# Editing a helical minibinder against a class II aldolase/adducin family protein

The target is a class II aldolase/adducin family protein from Chloroflexota, or possibly one domain of it. Its site includes a helix near the N-terminus, several loops and the C-terminal tail. The binder has 68 residues and forms two helices.

Target sequence: MRSQVGDGRERTWNRTMSFLRFGDDTTEANLRRALVEAGRLAYERGLIAANDGNLSARLDSERILITPAGLCKGRLSPNDMLILNMDGEVVVPATDARLRPSSETPMHLEVYRRRPDVRAVIHAHPTFATALTVAGRSLPADVLPELVLSLGEVPVTEYATPGSDEDATAIRDLIGNHQAILLRQHGSLTVGAHLEDALIALEHLEHAAQVIVLAEMLGQVTTLTPEAVKRLRAMRVS

Starting binder: NEELRAALKQNEKYLKKIEEWEAEVTRKYLKKMGEEEQERVERNFRRYRRMTKRNIRILKELIKEEEQ

Predicted structure:
């Protein structure tokens, strides 16, 4: 390894950057910046379109930061975020008094109520992952080693009307066991210990979905053996 | 090399934050959960700690390599 260090500083920097990106410092100021960055990355990577999607972070046991409704999540500023209590009431409004919290706030709050270990939630509209649910399909749990290692199983909810209280009900019995959930004919929900964790889960989700869609276009999707899946599950960090 | 040390310090602070959050969750919430849900939450915290400890180990190794 060392004998072939042609670009060692660059490799070192890349590894360091992946450890330091965002979301691990839980101060309000840092979480506001992390929401901006996660929104920007999700938008630039095509995981959120137009004014769709919403992101939140747990500030403490009683409060969350959440993105506003009606704005492009790739162009937010820290002052666009709102702080809500666990009943969904605005405790600290955005600087622009016209901004309201995401209409999908009930879904985010349901996560935080069911998963006290979760500190970040991202709802997005990843093209390939959503397409699978529109086609009546799911992400198979026995095809992609990387998916088994990263997310494990990814369930699909019952249909729930976007922006209604039905979203919270649809995830209620699933969110305890999963880091990623597909919302039938709607989008995705990913959660994590911090925003970067939730964003990485979203990236894994969409990449896996894209591979599956492309494989289906080429022909049959081949499964891993049960023994291989068992080994992968044992290797997964949990 | 100074960036690697900053990353290490940040991950060490974050590990401490995970441990503090886990203690709070244990005090406030775990007794209100069924056994299966409690086990899942405990498993998730174990995973968060393991991932962060792995980062710390890797960063320490990279710092050692750069100093040589």
């Amino acid at each position: 390894m060392r004998s072939q260090v042609g670009d060692g500083r660059e490799r070192t920097w890349n590894r360091t950057m992946s450890f330091l990106r965002f979301g691990d410092d839980t101060t309000e100021a840092n979480l506001r910046r992390a929401l901006v960055e996660a929104g920007r990355l999700a938008y630039e990577r095509g995981l959120i379109a137009a004014n769709d999607g919403n992101l939140s972070a747990r500030l403490d046991s009683e409060r969350i930061l959440i993105t506003p409704a009606g704005l492009c999540k790739g162009r937010l500023s820290p002052n666009d975020m709102l702080i809500l209590n666990m009943d969904g009431e605005v405790v600290v409004p955005a600087t622009d008094a016209r901004l309201r919290p995401s209409s999908e706030t009930p879904m985010h709050l349901e996560v935080y109520r069911r998963r006290p270990d979760v500190r970040a939630v991202i709802h997005a509209h990843p093209t390939f992952a959503t397409a699978l649910t529109v086609a009546g399909r799911s992400l198979p749990a026995d095809v992609l080693p990387e998916l088994v290692l990263s997310l494990g199983e990814v369930p699909v909810t019952e249909y729930a009307t976007p922006g209604s209280d039905e979203d919270a009900t649809a995830i209620r019995d699933l969110i305890g066991n999963h880091q990623a959930i597909l919302l039938r004919q709607h989008g995705s929900l990913t959660v994590g210990a911090h925003l970067e964790d939730a964003l990485i889960a979203l990236e894994h989700l969409e990449h896996a979905a894209q591979v599956i869609v492309l494989a289906e276009m080429l022909g049959q999707v081949t499964t891993l053996t049960p023994e291989a899946v068992k080994r992968l599950r044992a290797m997964r960090v949990s | 090399n100074e960036e690697l040390r900053a990353a290490l310090k940040q991950n060490e602070k974050y590990l401490k934050k995970i441990e503090e959050w886990e203690a709070e969750v244990t005090r406030k919430y775990l007794k209100k959960m069924g056994e299966e849900e409690q086990e899942r939450v405990e498993r998730n915290f174990r995973r968060y700690r393991r991932m962060t400890k792995r980062n710390i180990r890797i960063l320490k190794e990279l710092i050692k390599e750069e100093e040589q």

All structures and binding outcomes here are computed predictions, not measurements. Each mutant is made from the best design so far and compared with it. Its edits are carried forward only if it takes that design's place.

## A7W, R47Y and N55Y

Binder A7 rests on target L20, and binder N55 on target F19. Binder R47 lies against target V237 and S238, near the like-charged R236. Predicted binding is greatly reduced. The model cannot place the mutant reliably, perhaps because the added rings crowd the interface.

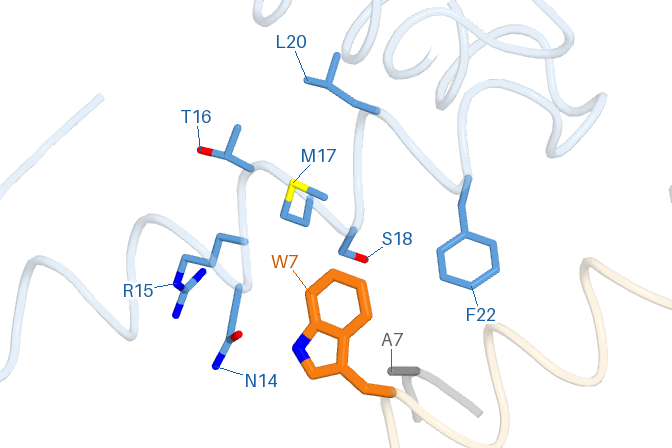
The A7W edit near target T16 and L20, with the old side chain gray, the new one orange and target residues blue. Here and below, any dashes link polar atoms that lie close in one sampled model; only those that persist from model to model count as bonds in the text.

## K17S and R47W

Binder K17 hydrogen-bonds to target T26, while binder R47 sits close to target R236. Predicted binding is improved, and this mutant becomes the best design so far. S17 now hydrogen-bonds to target R119, and W47 lies against target R236. Tryptophan probably replaces charge repulsion with a face that arginine can stack on, although either edit could supply the gain.

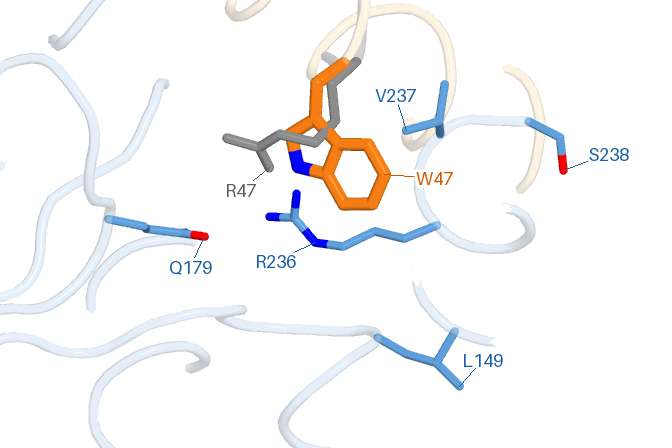
R47W with target L149, R236, V237 and S238.

## Y14Q and N44W

Binder Y14 contacts target R21 and H194, and binder N44 hydrogen-bonds to target D117. The modelled interaction gets much weaker, with no dependable bound structure. Tryptophan may be too large beside the aspartate, or glutamine may lose the tyrosine's packing.

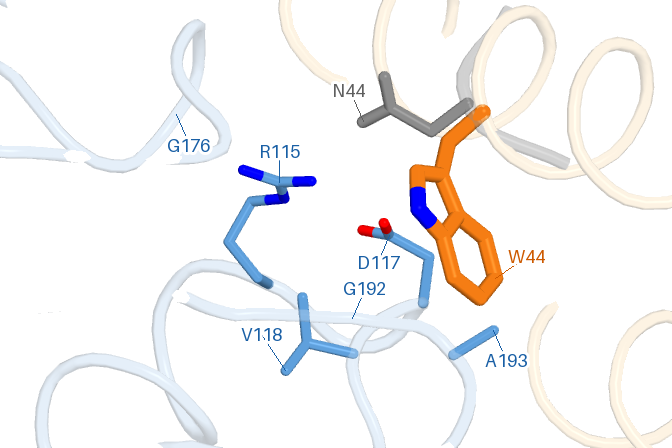
N44W, overlaid on the earlier design's pose, near target R115, D117 and G176.

## Y29W and Y48M

Binder Y29 leans on target P116. Binder Y48 hydrogen-bonds to target D117 and touches A193. This mutant is predicted to bind far worse, and its placement is uncertain. Methionine cannot donate a side-chain hydrogen bond to D117, a plausible cause alongside the extra bulk at binder position 29.

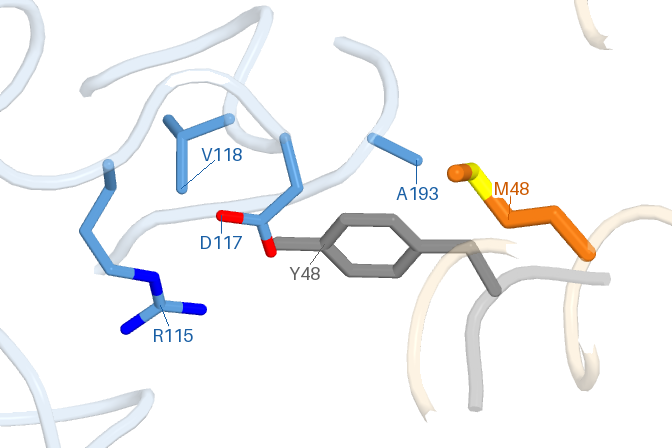
Y48M with target R115, D117 and A193.

## N1K and Y48L

Binder N1 only grazes target T12, whereas binder Y48 bonds to target D117. Predicted binding falls sharply, and no reliable pose emerges. Because N1 is peripheral, suspicion falls on leucine, which, like methionine, offers the aspartate no polar partner.

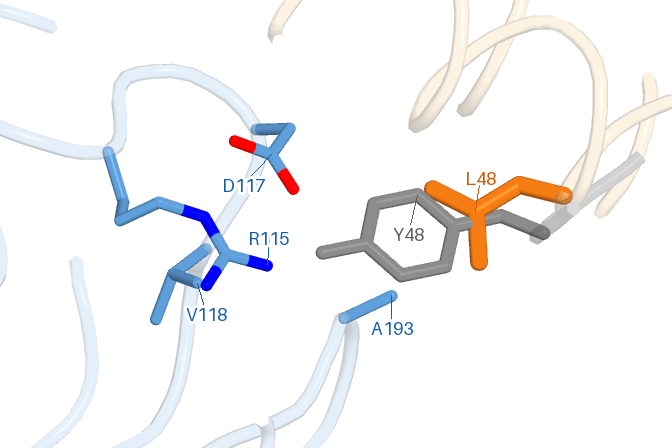
Y48L with target R115, D117 and A193.

## L4V, N44M and W47Y

Binder L4 contacts target T12 and T16, binder N44 bonds to target D117, and binder W47 covers target R236. The modelled interaction is much weaker. V4 moves onto target W13, M44 touches D117 without a hydrogen bond, and Y47 only brushes target S150 and R236. Losing the polar contact may matter, but the edits cannot be separated here.

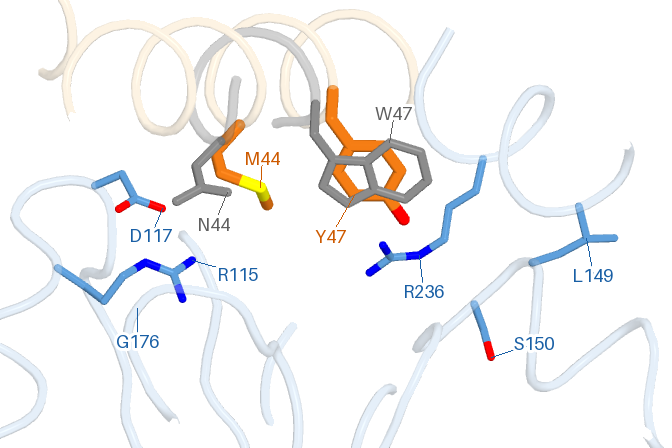
N44M and W47Y with target D117, S150 and R236.

## S17R and L59R

Binder S17 hydrogen-bonds to target R119, and binder L59 sits against target F19. The mutant is predicted to bind much worse and has no trustworthy pose. R17 could repel target R119, though the starting design accommodates lysine there. R59, meanwhile, puts a charge into a hydrophobic contact.

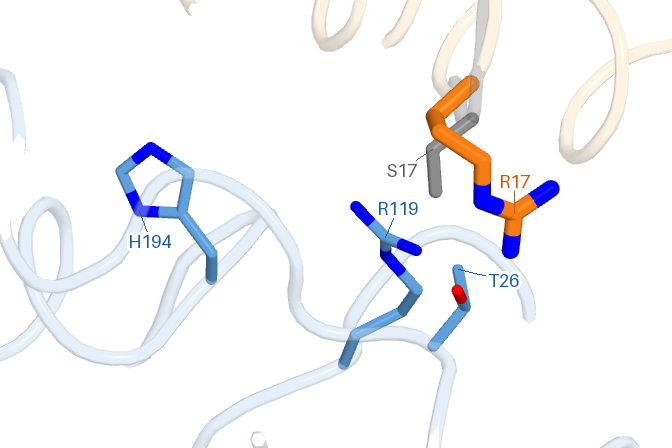
S17R with target T26, R119 and H194.

## A7H, Y14F and M33L

Binder A7 meets target L20, binder Y14 meets target R21 and H194, and binder M33 skims target P116. Predicted binding is greatly reduced, and the model settles on no convincing complex. Histidine may crowd L20, or binder position 14 may need the polar tip that phenylalanine lacks.

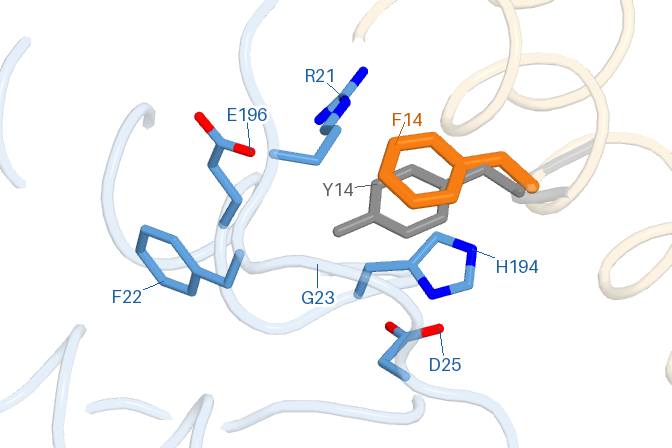
Y14F, overlaid on the earlier design's pose, near target R21, H194 and E196.

## A7V and E37Y

Binder A7 touches target L20, while binder E37 scarcely reaches target R114. The modelled interaction weakens greatly, leaving the pose unresolved. Each enlargement of A7 has now accompanied a large predicted loss, suggesting limited room, although none is tested alone.

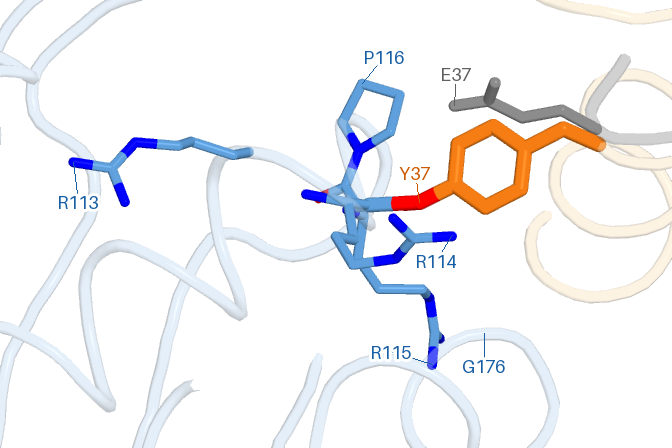
E37Y with target R114, R115 and P116.

## E3A and K28M

Binder E3 lies against target W13, and binder K28 hydrogen-bonds to target S61. Predicted binding is reduced. A3 makes only faint contact with target T16 and L20, and M28 hardly reaches S61. Alanine probably lacks the reach for W13, while methionine gives up the hydrogen bond.

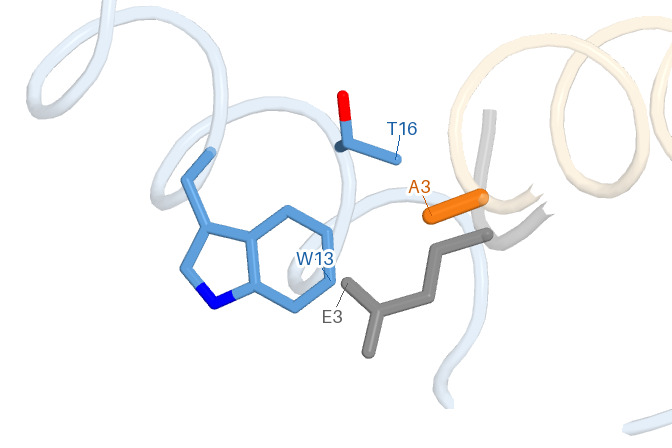
E3A with target W13 and T16.

## W21H and E37W

Binder W21 spreads across target R58, D60, S61, D117 and R119 and hydrogen-bonds to the backbone of P116. Binder E37 lightly touches target R114. The mutant is predicted to bind far worse. H21 keeps the backbone bond but loses target R58, D60 and S61, while W37 rests on P116. The smaller ring at position 21 probably covers too little of this surface.

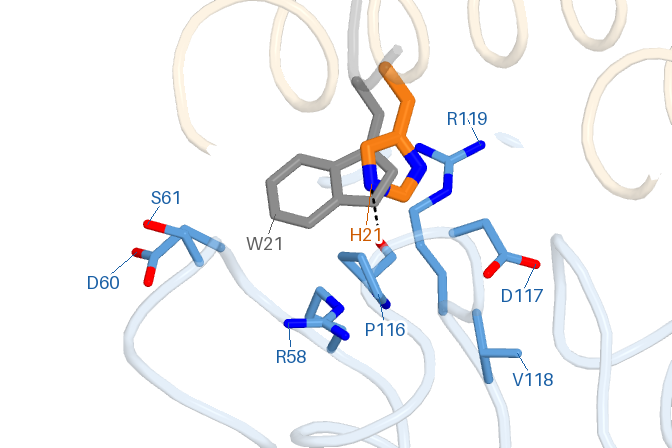
W21H with target R58, D60, S61, P116 and R119.

## N11Q, Y14R and Y29T

Binder N11 grazes target F19, binder Y14 contacts target R21 and H194, and binder Y29 rests on target P116. The modelled interaction gets stronger, making this the best design so far. The pose shifts, and R14 forms salt bridges with target D24 and D197 while still touching H194. Q11 brushes target L20, and T29 stays on P116.

Charge pairing is the likeliest explanation, though it is not isolated. Arginine reaches acidic groups with a positive charge that the earlier glutamine and phenylalanine lack.

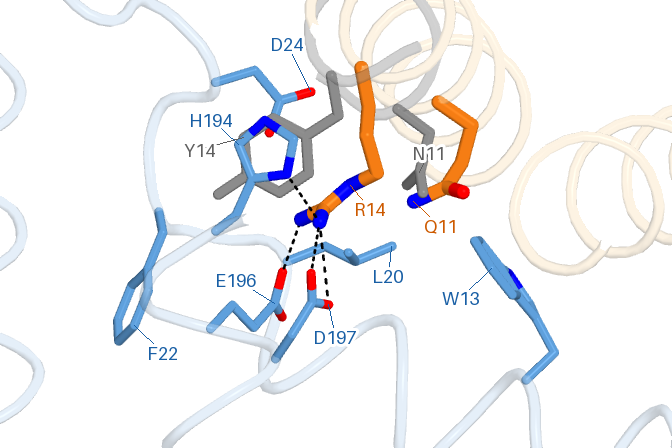
Y14R and N11Q with target L20, D24, H194 and D197.

## Q10H and V41R

Binder Q10 hydrogen-bonds to target D24 and the L20 backbone, and binder V41 sits on target P116. Predicted binding is reduced. H10 bonds instead to target R21 and E196, R41 hardly touches P116, and binder R14 loses its salt bridge to target D24. The new bonds apparently do not repay these losses.

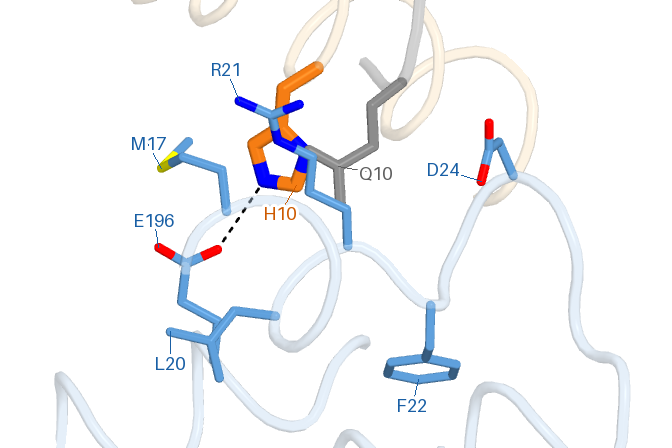
Q10H with target L20, R21, D24 and E196.

## W47Y and R50G

Binder W47 contacts target R236, and binder R50 hydrogen-bonds to the backbone of target V237 and S238. Predicted binding is essentially unchanged, so neither edit is kept. Y47 just reaches target S150, and G50 has no lasting contact. The pose shifts, bringing binder L4 onto target T16 and binder N55 onto target F19, which may compensate. The result suggests that the earlier loss with W47Y owes more to L4V or N44M.

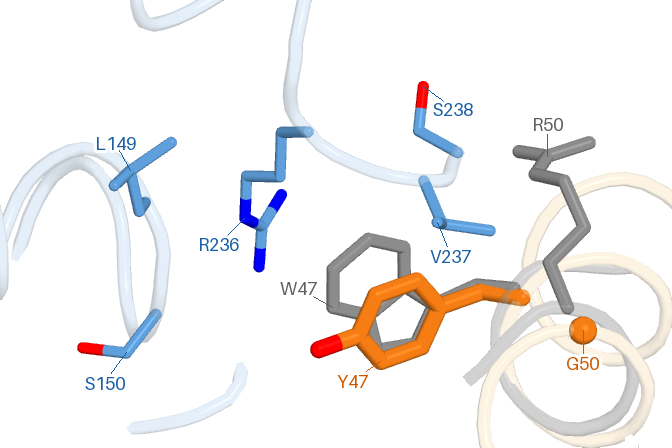
W47Y and R50G with target S150, R236, V237 and S238.

## V41I and Y48H

Binder V41 touches target P116. Binder Y48 hydrogen-bonds to target R115 and D117 and lies against A193. This mutant is predicted to bind better and becomes the best design so far. I41 stays on P116, while H48 keeps the D117 bond and the A193 contact. Unlike methionine or leucine, histidine preserves a polar ring here, and isoleucine may cover the proline more fully. The share due to each edit is unknown.

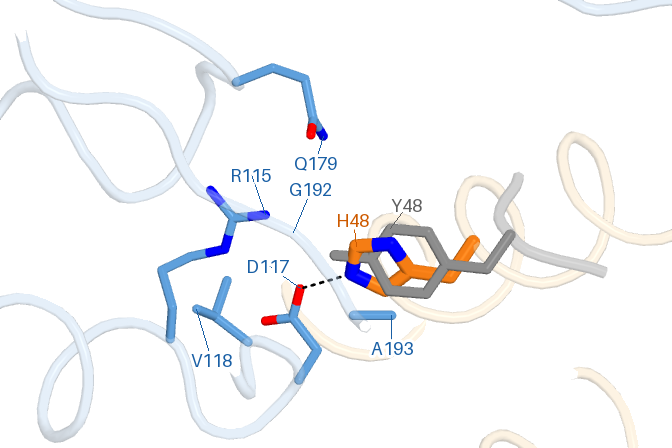
Y48H with target R115, D117 and A193.

## E39K and E66A

Binder E39 has no persistent target contact, and binder E66 only skims target R9. The modelled interaction stays about the same, and the edits are not kept. Neither K39 nor A66 engages the target steadily, as expected for positions at or beyond the rim.

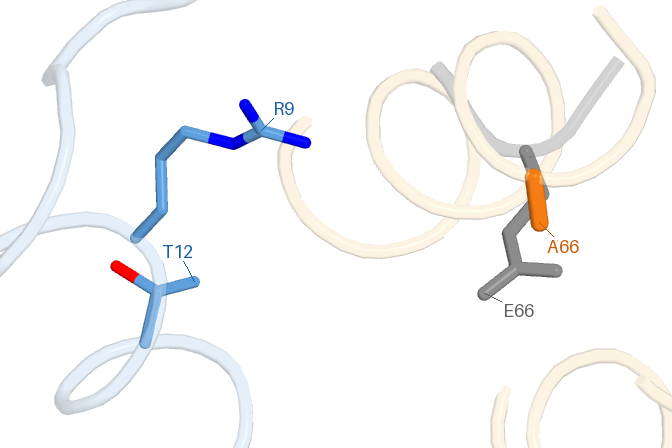
E66A with target R9 and T12.

## L4V, Q10F and R40A

Binder L4 grazes target T16, and binder Q10 contacts target L20 and bonds to the G23 backbone. Binder R40 bonds to the backbone of target R114 and G176, near the like-charged R115. Predicted binding drops sharply. V4 meets target W13, F10 lies on target L20, G23 and D24, and A40 barely reaches target N177. Lost backbone hydrogen bonds are a likely cause, although L4V also appears in an earlier large loss.

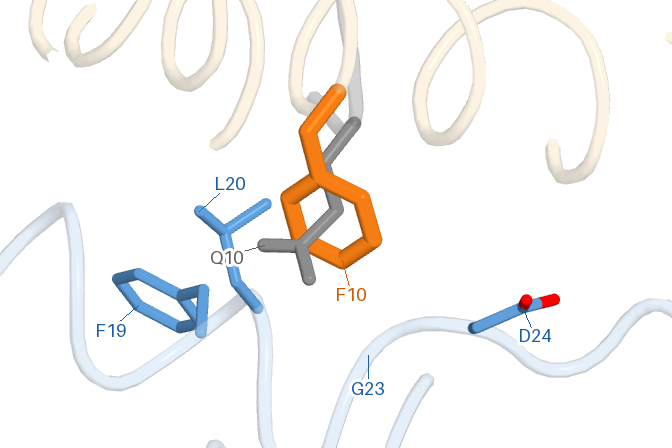
Q10F with target F19, L20, G23 and D24.

## The resulting design

The best design overall carries N11Q, Y14R, K17S, Y29T, V41I, R47W and Y48H. It is predicted to bind far better than the starting binder, and its interface is modelled with confidence.

Final binder: NEELRAALKQQEKRLKSIEEWEAEVTRKTLKKMGEEEQERIERNFRWHRRMTKRNIRILKELIKEEEQ

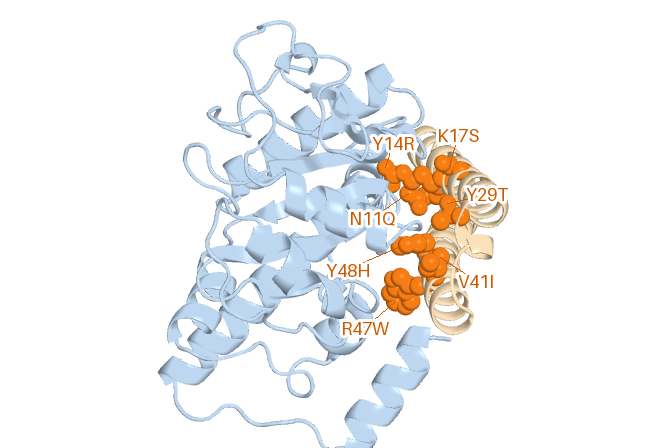
The whole final complex, with the target pale blue, the binder pale orange and side chains that differ from the start as orange spheres.

## What the predictions favor for this target

Because edits are always tested together, these preferences are inferences. The center of the interface is the target loop containing P116 and D117. The predictions favor a broad tryptophan at binder position 21, a branched hydrophobic residue at 41, and hydrogen-bonding side chains at 44 and 48, here asparagine and histidine. Binder R40 adds bonds to the neighboring target backbone.

The target's acidic patch suits arginine at binder position 14, which pairs with target D25 and E196 in the final model while binder K13 pairs with target D24. Binder Q10 and S17 supply hydrogen bonds to target G23 and R119. Target F19 and L20 suit a small A7 and a hydrophobic L59 on the binder. Tryptophan at binder position 47 fits target R236, though contacts with this tail appear replaceable.

The predictions argue against enlarging binder position 7, shrinking 21, placing arginine at 41 or 59, and setting purely hydrophobic side chains against target D117 at 44 or 48.